# Designing a minibinder for a cupin barrel protein

The target is Cupin 2 conserved barrel domain-containing protein.

Target sequence: MKKYSLQKMTRGWFIGDFSPACLKTKAAEAGVKLYKKGDYEEAHFHKVATEVTAIISGKAKVNGRRYGAGDILVIEPGECADFLALEDVRTVVIKIPGAPNDKFIKEGPGNAEHCNPHGGKRKPLPRRRL

Starting binder: MDEELKFLLKKFYESKNDKLSQKELAKEFMKKFGKSENDFLYFVNNVGDGTSSDDLFYFYEKGKEYYVVLSKSGRKKVKELFQ

Modelled complex:
């Protein structure tokens, strides 16, 4: 059994085809992400990876919707998502497969048609009407 | 300051453009630092400003061409370093 420290990983990423890593692999990437209240990730998408993000603590707004501890978001390849920390947030993130250049933006006519999670063409899942 | 980060940000500053050819930028980075294309791609994908999750760069594809694009935080960092 080998021990590692999360504080020594690059932005909390501890599994993947990069250095440092606890397990070097192209099959997946895994990380723990720490957000301070107000931290914002601009809308982007992954071309290759499916991202699974579990919110461990705190509250966030993703694509205009609020999520909290115990929520797990599955973000498919090509799906745009932003992330706004409404308080201090901790997440666990898994991306399958791993990909070195996978964080993309879209350009379109005017700013309204970019990866716009608040009013764009992305369809959020309907609340409890399934 | 990370020499690799400063090098990339300086390229954006010198070009007066917030979008650069991925292929050409990779060639310059690999030549300067003796690193692989994979090292460049992960560096661009993972480097940020401080301990938060703010990204400095994104990738952009148009047709068969790939670009590296400054984020909002990336544009701010260029101004801080070179103005």
């Amino acid at each position: 059994m080998k021990k590692y420290s999360l504080q020594k990983m690059t932005r909390g990423w501890f599994i993947g085809d990069f250095s440092p890593a606890c397990l070097k692999t192209k099959a997946a990437e895994a990380g723990v992400k720490l957000y301070k209240k107000g931290d914002y990730e601009e809308a982007h998408f992954h071309k290759v990876a499916t991202e699974v993000t579990a919110i461990i603590s705190g509250k966030a707004k993703v694509n205009g919707r609020r999520y909290g501890a115990g929520d797990i978001l599955v973000i498919e390849p090509g799906e745009c998502a932003d992330f706004l920390a409404l308080e201090d947030v901790r997440t666990v993130v898994i991306k399958i497969p791993g990909a070195p250049n996978d964080k993309f933006i879209k350009e379109g006519p005017g700013n309204a048609e970019h990866c716009n999670p608040h009013g764009g063409k992305r369809k959020p899942l309907p609340r409890r009407r399934l | 300051m990370d020499e690799e980060l400063k090098f990339l940000l300086k390229k954006f500053y010198e070009s007066k453009n917030d979008k650069l050819s991925q292929k050409e930028l990779a060639k310059e980075f690999m030549k300067k630092f003796g690193k692989s294309e994979n090292d460049f791609l992960y560096f661009v994908n993972n480097v940020g400003d401080g301990t938060s999750s703010d990204d400095l760069f994104y990738f952009y594809e148009k047709g068969k061409e790939y670009y590296v694009v400054l984020s909002k935080s990336g544009r701010k960092k260029v101004k801080e370093l070179f103005q």

Every structure and outcome here is a computer prediction, with no laboratory measurement behind it.

## Helix 3 and the flanking contacts

We begin with Leu41Ser/Lys72Tyr. The binder's Leu41 rests against target Pro100 and Asn101, while its Lys72 makes a backbone hydrogen bond to target Glu42. The predicted effect on binding is unfavorable. No reliable complex emerges, so we cannot trace the loss to either edit.

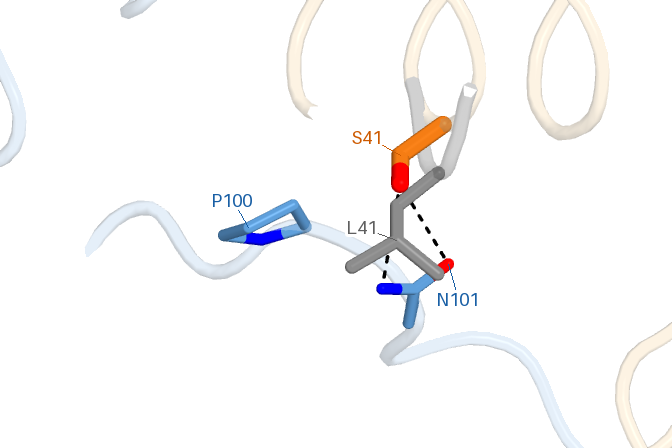
Leu41Ser beside target Pro100 and Asn101, with the old side chain gray, the new one orange and target residues blue. In every panel, a dashed line is a polar contact in that particular model; only those that persist from model to model count as bonds in the text.

Next comes Leu41Phe/Tyr42Phe. Next to Leu41, the binder's Tyr42 lies against target Asp17, Phe18, Ala99 and Pro100 and hydrogen-bonds to Glu29. The pair may make the binder less potent, the prediction suggests. Its placement is again uncertain, though phenylalanine clearly lacks a hydroxyl to offer Glu29.

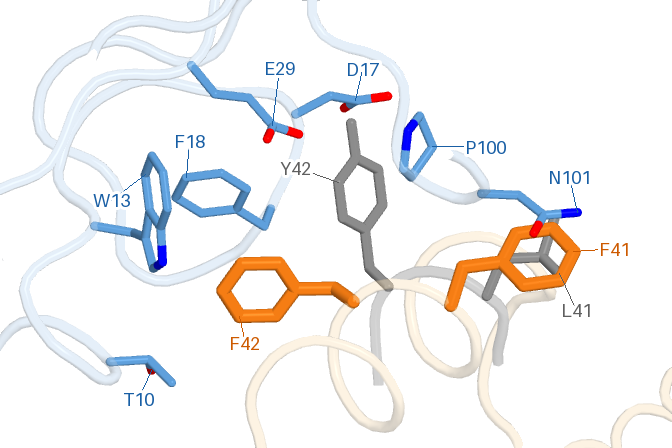
Leu41Phe/Tyr42Phe with target Trp13, Phe18, Glu29 and Pro100.

In Gln22Leu/Glu61Ala, the binder's Gln22 only grazes target Asn101, while Glu61 forms a salt bridge with target Lys47. With these edits, the complex is predicted to form much less readily. Alanine cannot keep that bridge, but without a dependable structure the cause stays open.

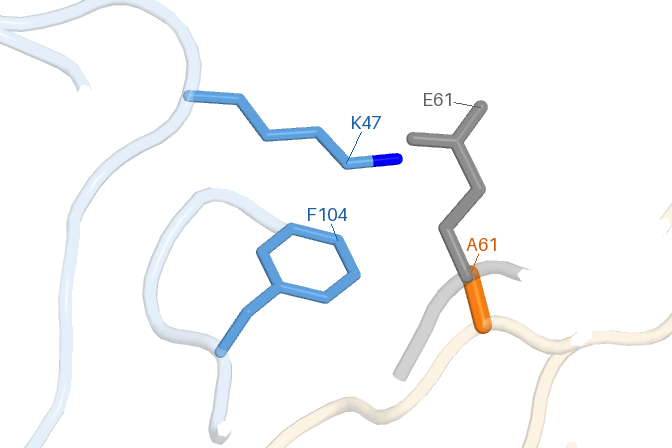
Glu61Ala with target Lys47 and Phe104.

Now consider Asn46Met/Gly48Glu. The binder's Asn46 makes a backbone hydrogen bond to target Arg11, which Gly48 just brushes. This variant is predicted to bind more tightly, and it becomes the current lead. Met46 keeps the bond and reaches target Thr10, Trp13 and Phe18, while Glu48 leans on Arg11. A flexible, nonpolar methionine plausibly suits that aromatic patch, though either edit could supply the gain.

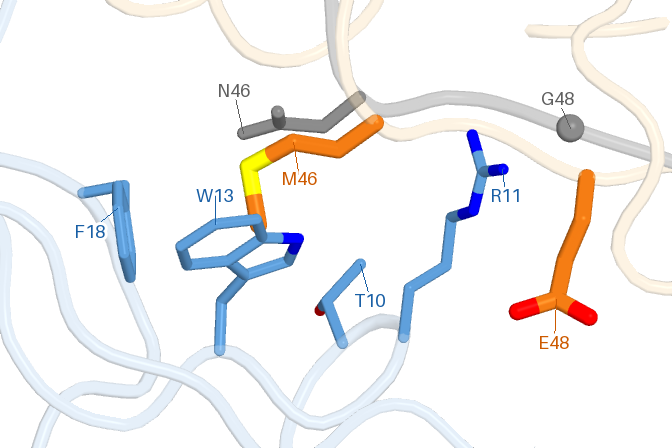
Asn46Met/Gly48Glu with target Thr10, Arg11, Trp13 and Phe18.

Tyr42His/Ser52Glu changes the ring bonded to target Glu29 and a loop serine that skims target Asp39. The computed effect on binding is strongly unfavorable. We get no trustworthy arrangement to inspect. Histidine may fill the tyrosine's place poorly, or the added acid may repel Asp39.

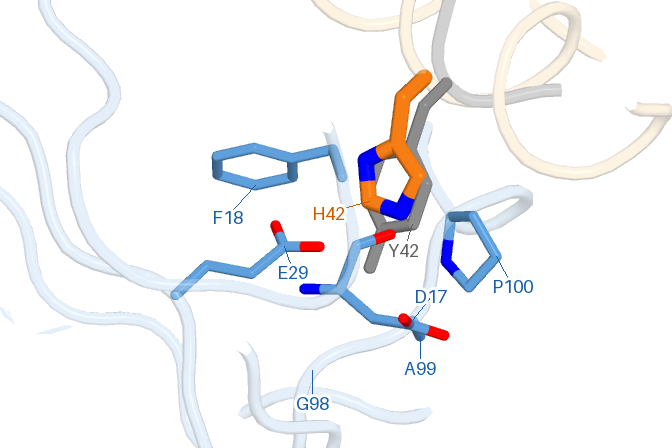
Tyr42His with target Asp17, Phe18, Glu29 and Pro100.

## Strand 2 and the surrounding surface

In Tyr60Ile/Ser71Lys, the binder's Tyr60 covers target Ile105 and Glu107, and Ser71 sits at the fringe of target Glu42. The edits are predicted to leave the binder far less potent than the current lead. Lys71 gains a salt bridge to Glu42, but Ile60 loses Ile105, and binder Asp55 loses its bridge to target Arg11. A new charge pair apparently cannot offset those losses.

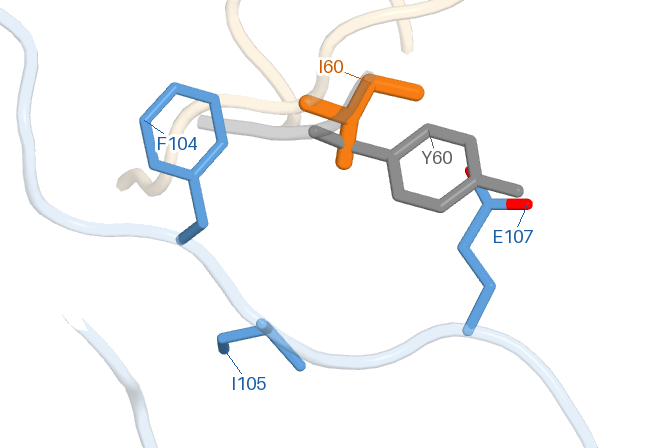
Tyr60Ile with target Phe104, Ile105 and Glu107.

Met46Asn/Asp55Asn alters the methionine on the aromatic patch and the aspartate that bridges target Arg11 and Lys103. The complex is expected to form less readily. Asn46 retains only target Trp13, and Asn55 trades its salt bridges for a hydrogen bond to Lys103. Either sacrifice could matter.

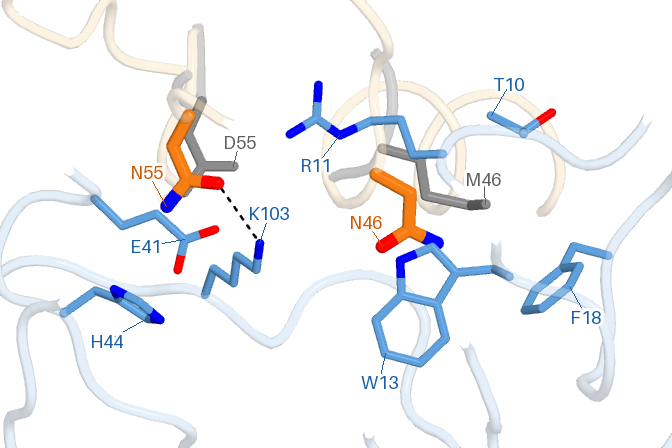
Met46Asn/Asp55Asn with target Arg11, Trp13, Phe18 and Lys103.

We turn to Asn45Gln/Tyr58Phe. The binder's Asn45 touches target Lys103. Its Tyr58 nestles among target Glu42, His44, Lys103 and Ile105, hydrogen-bonding to the Glu42 backbone. The variant is predicted to bind far more tightly and takes over as the current lead. Phe58 keeps those neighbors without the hydrogen bond, while Gln45 bonds to the backbone of target Ala99 and Asp102. Glutamine's extra reach may help, but the edits share the credit.

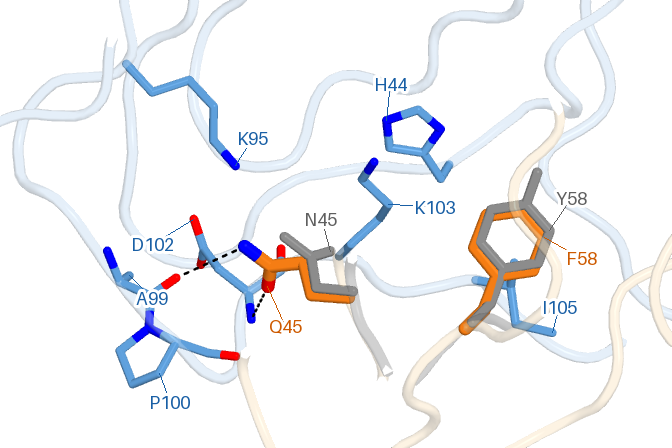
Asn45Gln/Tyr58Phe with target His44, Ala99, Asp102, Lys103 and Ile105.

Gln22Leu/Phe58Tyr changes the glutamine bordering target Asn101 and restores the hydroxyl on the ring beside target His44. The modelled effect on binding is sharply negative. Tyr58 regains its bond to the target's Glu42 backbone, and Leu22 still hardly meets the target, so these contacts explain little. Both steps containing Leu22 fare very badly, so we should hesitate to blame tyrosine.

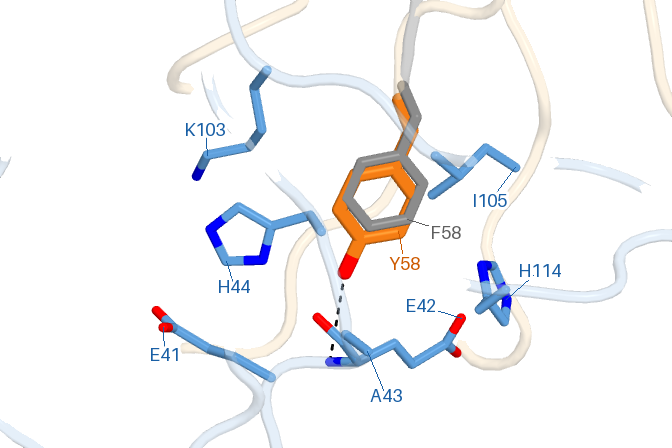
Phe58Tyr with target Glu42, His44, Lys103 and Ile105.

Phe58Leu/Phe59Arg replaces that same ring and its neighbor. The binder's Phe59 lies against target Asn101, Lys103 and Phe104, pairing backbone to backbone with Lys103 and Ile105. The prediction is a much less potent binder. Leu58 reaches only Ile105, and Arg59 finds hydrogen bonds to target Pro100 and Asn101 but loses the Lys103 pairing. Broad rings probably seat this strand better.

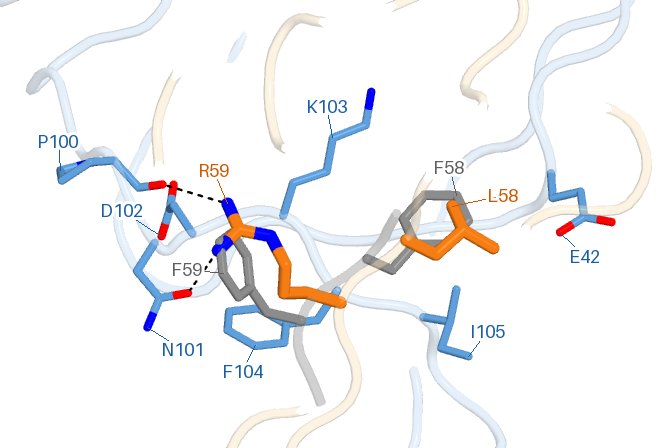
Phe58Leu/Phe59Arg with target Pro100, Asn101, Lys103, Phe104 and Ile105.

## Helix 3 and the loop after it

In Leu41Met/Ser53Lys, the binder's Leu41 meets target Pro100 and Asn101, while Ser53 touches target Tyr35 and makes a backbone hydrogen bond to Arg11. The complex is predicted to form less readily. Met41 preserves leucine's contacts, but Lys53 loses Tyr35. A positive charge near Arg11 may also be unwelcome.

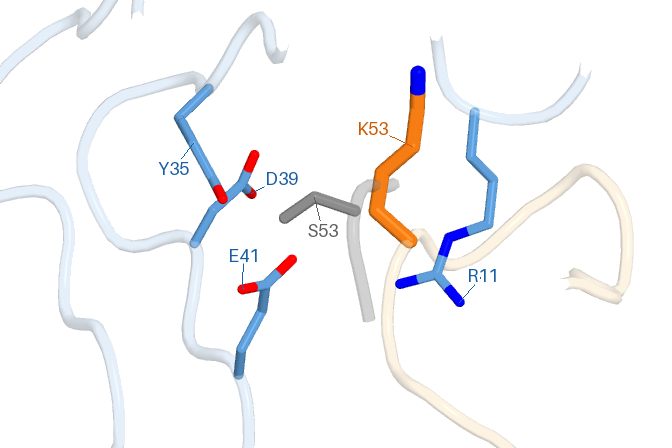
Ser53Lys with target Arg11, Tyr35, Asp39 and Glu41.

Met46Val/Lys72Asn edits the residue against target Thr10, Trp13 and Phe18 and the one whose backbone bonds to target Glu42. This variant is expected to bind far less tightly than the current lead. Its docking is unresolved. Valine's branching suits helices poorly, but that explanation is only a guess.

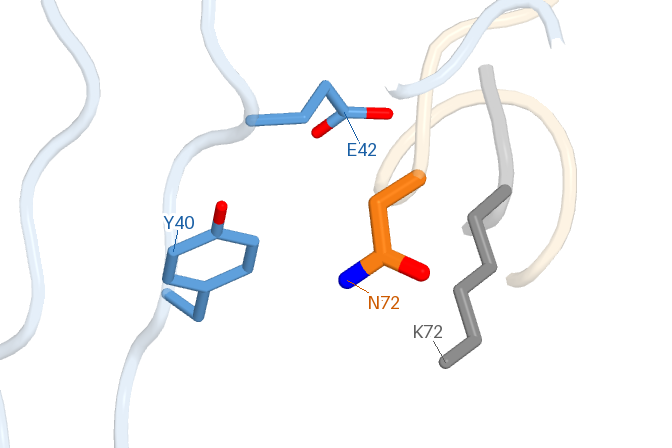
Lys72Asn with target Tyr40 and Glu42.

Next is Tyr42Phe/Tyr60Met. The binder's Tyr42 now hydrogen-bonds to both target Glu29 and the Ala99 backbone, while Tyr60 spans target Ile105, Lys106 and Glu107. The predicted effect on binding is unfavorable. Phe42 keeps the ring's contacts but loses its hydrogen bonds, and Met60 lets go of Ile105, as isoleucine did. Either loss could be responsible.

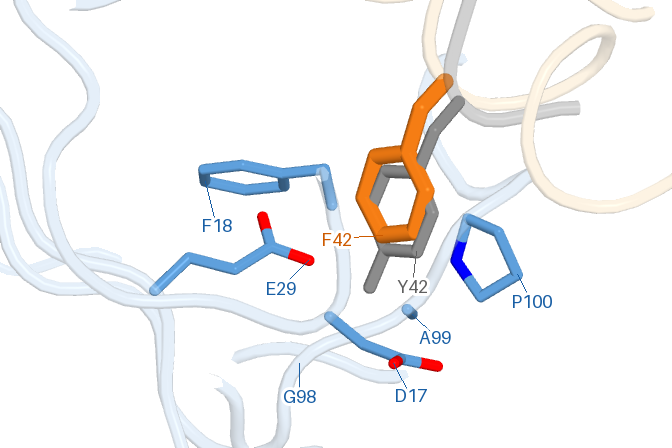
Tyr42Phe with target Phe18, Glu29, Ala99 and Pro100.

Tyr42Gly/Ser53Tyr swaps out the tyrosine facing target Glu29 and the serine beside target Tyr35. The binder may become less potent, according to the prediction. Tyr53 spreads over target Arg11, Lys33, Leu34, Tyr35 and Glu41, but Gly42 scarcely reaches Pro100. The new loop contacts seem unable to repay the missing ring, and glycine may also loosen the helix.

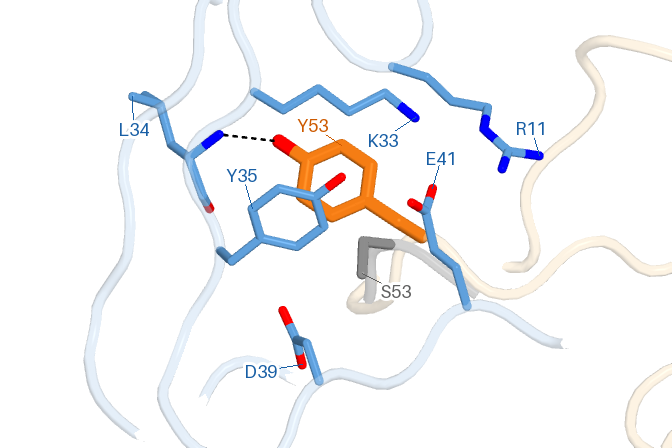
Ser53Tyr with target Arg11, Lys33, Leu34, Tyr35 and Glu41.

Now take Asp54Val/Asp55Ser. The binder's Asp54 makes glancing contact with target Arg11 and Tyr40, while Asp55 bridges Arg11 and Lys103. The complex is predicted to form more readily, giving us a new current lead. Val54 settles against target Asp39 and Tyr40, Ser55 hydrogen-bonds to target Glu41 and Lys103, and binder Glu48 gains a salt bridge to target Lys33. Shedding negative charge near Asp39 and Glu41 may outweigh the lost bridges. The earlier step with Asn55 fared worse, but it kept Asp54 and also removed Met46.

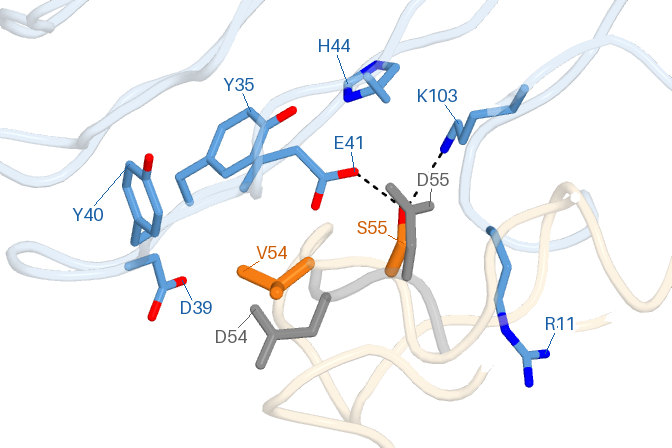
Asp54Val/Asp55Ser with target Asp39, Tyr40, Glu41 and Lys103.

## The rim and the central contacts

In Gly50Glu/Lys72Leu, the binder's Gly50 has no lasting partner, and Lys72 holds target Glu42 through its backbone. The variant is predicted to bind about as tightly, so the current lead stays. Glu50 finds no steady contact, while Leu72 keeps the bond and touches target Glu42 and Leu125. That backbone bond evidently does not require lysine.

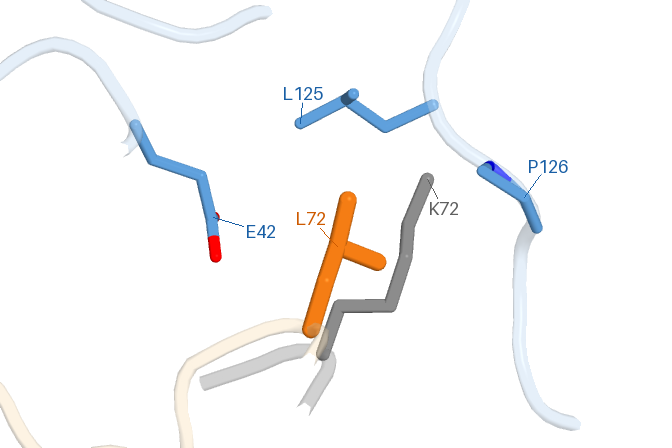
Lys72Leu with target Glu42, Leu125 and Pro126.

Asn38Lys/Lys72Leu combines the same edit beside target Glu42 with one at an asparagine bonded to the target's Asp17 backbone. The computed effect on binding is neutral, and neither is kept. Leu72 again holds Glu42. Lys38 forms a salt bridge with Asp17 but approaches target Lys24, so attraction and repulsion may cancel.

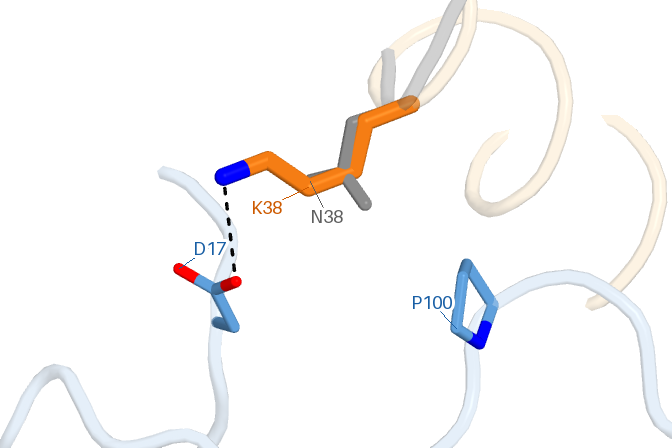
Asn38Lys with target Asp17 and Pro100.

With Gln45Tyr/Glu61Phe, we change the glutamine bonded to the target's Ala99 and Asp102 backbone, and the glutamate that bridges target Lys47 and touches Phe104. Predicted potency is about equal, leaving the current lead in place. Tyr45 meets target Trp13 and hydrogen-bonds to Lys95 and Lys103, while Phe61 lies along Lys47. New contacts seem to replace old ones, and the Lys47 bridge appears dispensable here.

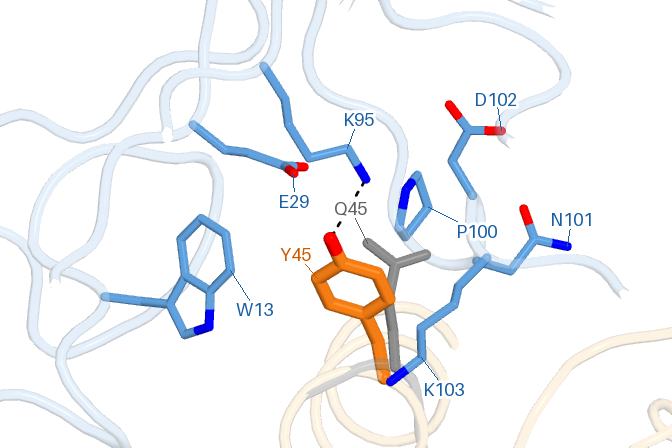
Gln45Tyr with target Trp13, Lys95, Asp102 and Lys103.

Met46Asn/Phe58Tyr revisits the methionine on the aromatic patch and the ring between target His44 and Ile105. The complex is expected to form about as readily, so the edits are set aside. Asn46 keeps only target Trp13, while Tyr58 hydrogen-bonds to target Glu41 and the Glu42 backbone. Those bonds may offset the lost coverage. Each edit appeared earlier in a losing pair, so their effects likely depend on context.

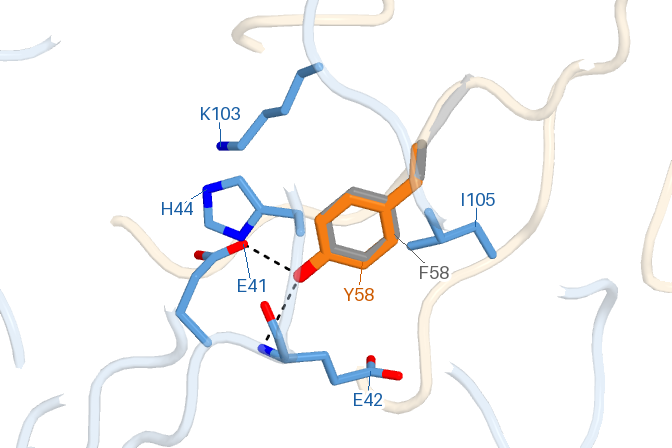
Phe58Tyr with target Glu41, Glu42, His44, Lys103 and Ile105.

## What this target wants

The best design carries Asn45Gln/Asn46Met/Gly48Glu/Asp54Val/Asp55Ser/Tyr58Phe. Its interface is confidently modelled, and it is predicted to bind far better than the starting binder.

Final binder: MDEELKFLLKKFYESKNDKLSQKELAKEFMKKFGKSENDFLYFVQMVEDGTSSVSLFFFYEKGKEYYVVLSKSGRKKVKELFQ

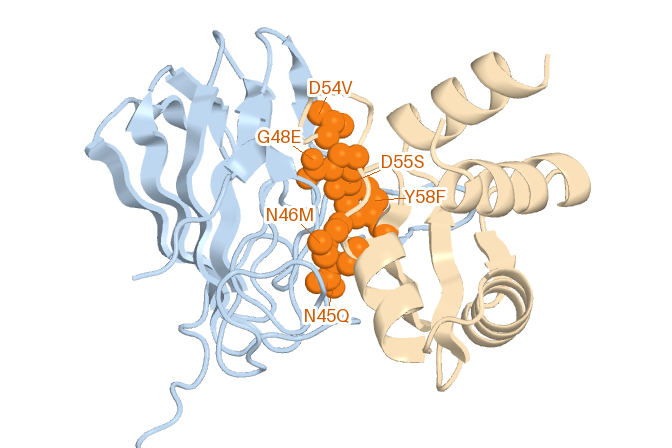
The whole final complex, with the target pale blue, the binder pale orange and side chains that differ from the start as orange spheres.

On binder helix 3, the predictions favor Leu41 against target Pro100 and Tyr42 with its ring on target Phe18 and its hydroxyl at Glu29. They favor a long hydrogen-bonding side chain at 45, glutamine or perhaps tyrosine. Met46 covers target Trp13 and Phe18, although asparagine can pass in some settings.

In the binder's loop, they favor Glu48 near target Arg11 and Lys33, serine at 53, and small uncharged residues at 54 and 55 facing target Asp39 and Glu41. On strand 2, they favor aromatic rings at 58, 59 and 60, with backbone pairing to target Lys103 and Ile105.

The changes to avoid are replacing Tyr42, stripping those strand rings and, more tentatively, putting leucine at 22. New salt bridges from binder positions 38 and 71 bring no predicted gain in the pairs tried. Because every step combines edits, these preferences remain inferences about individual residues.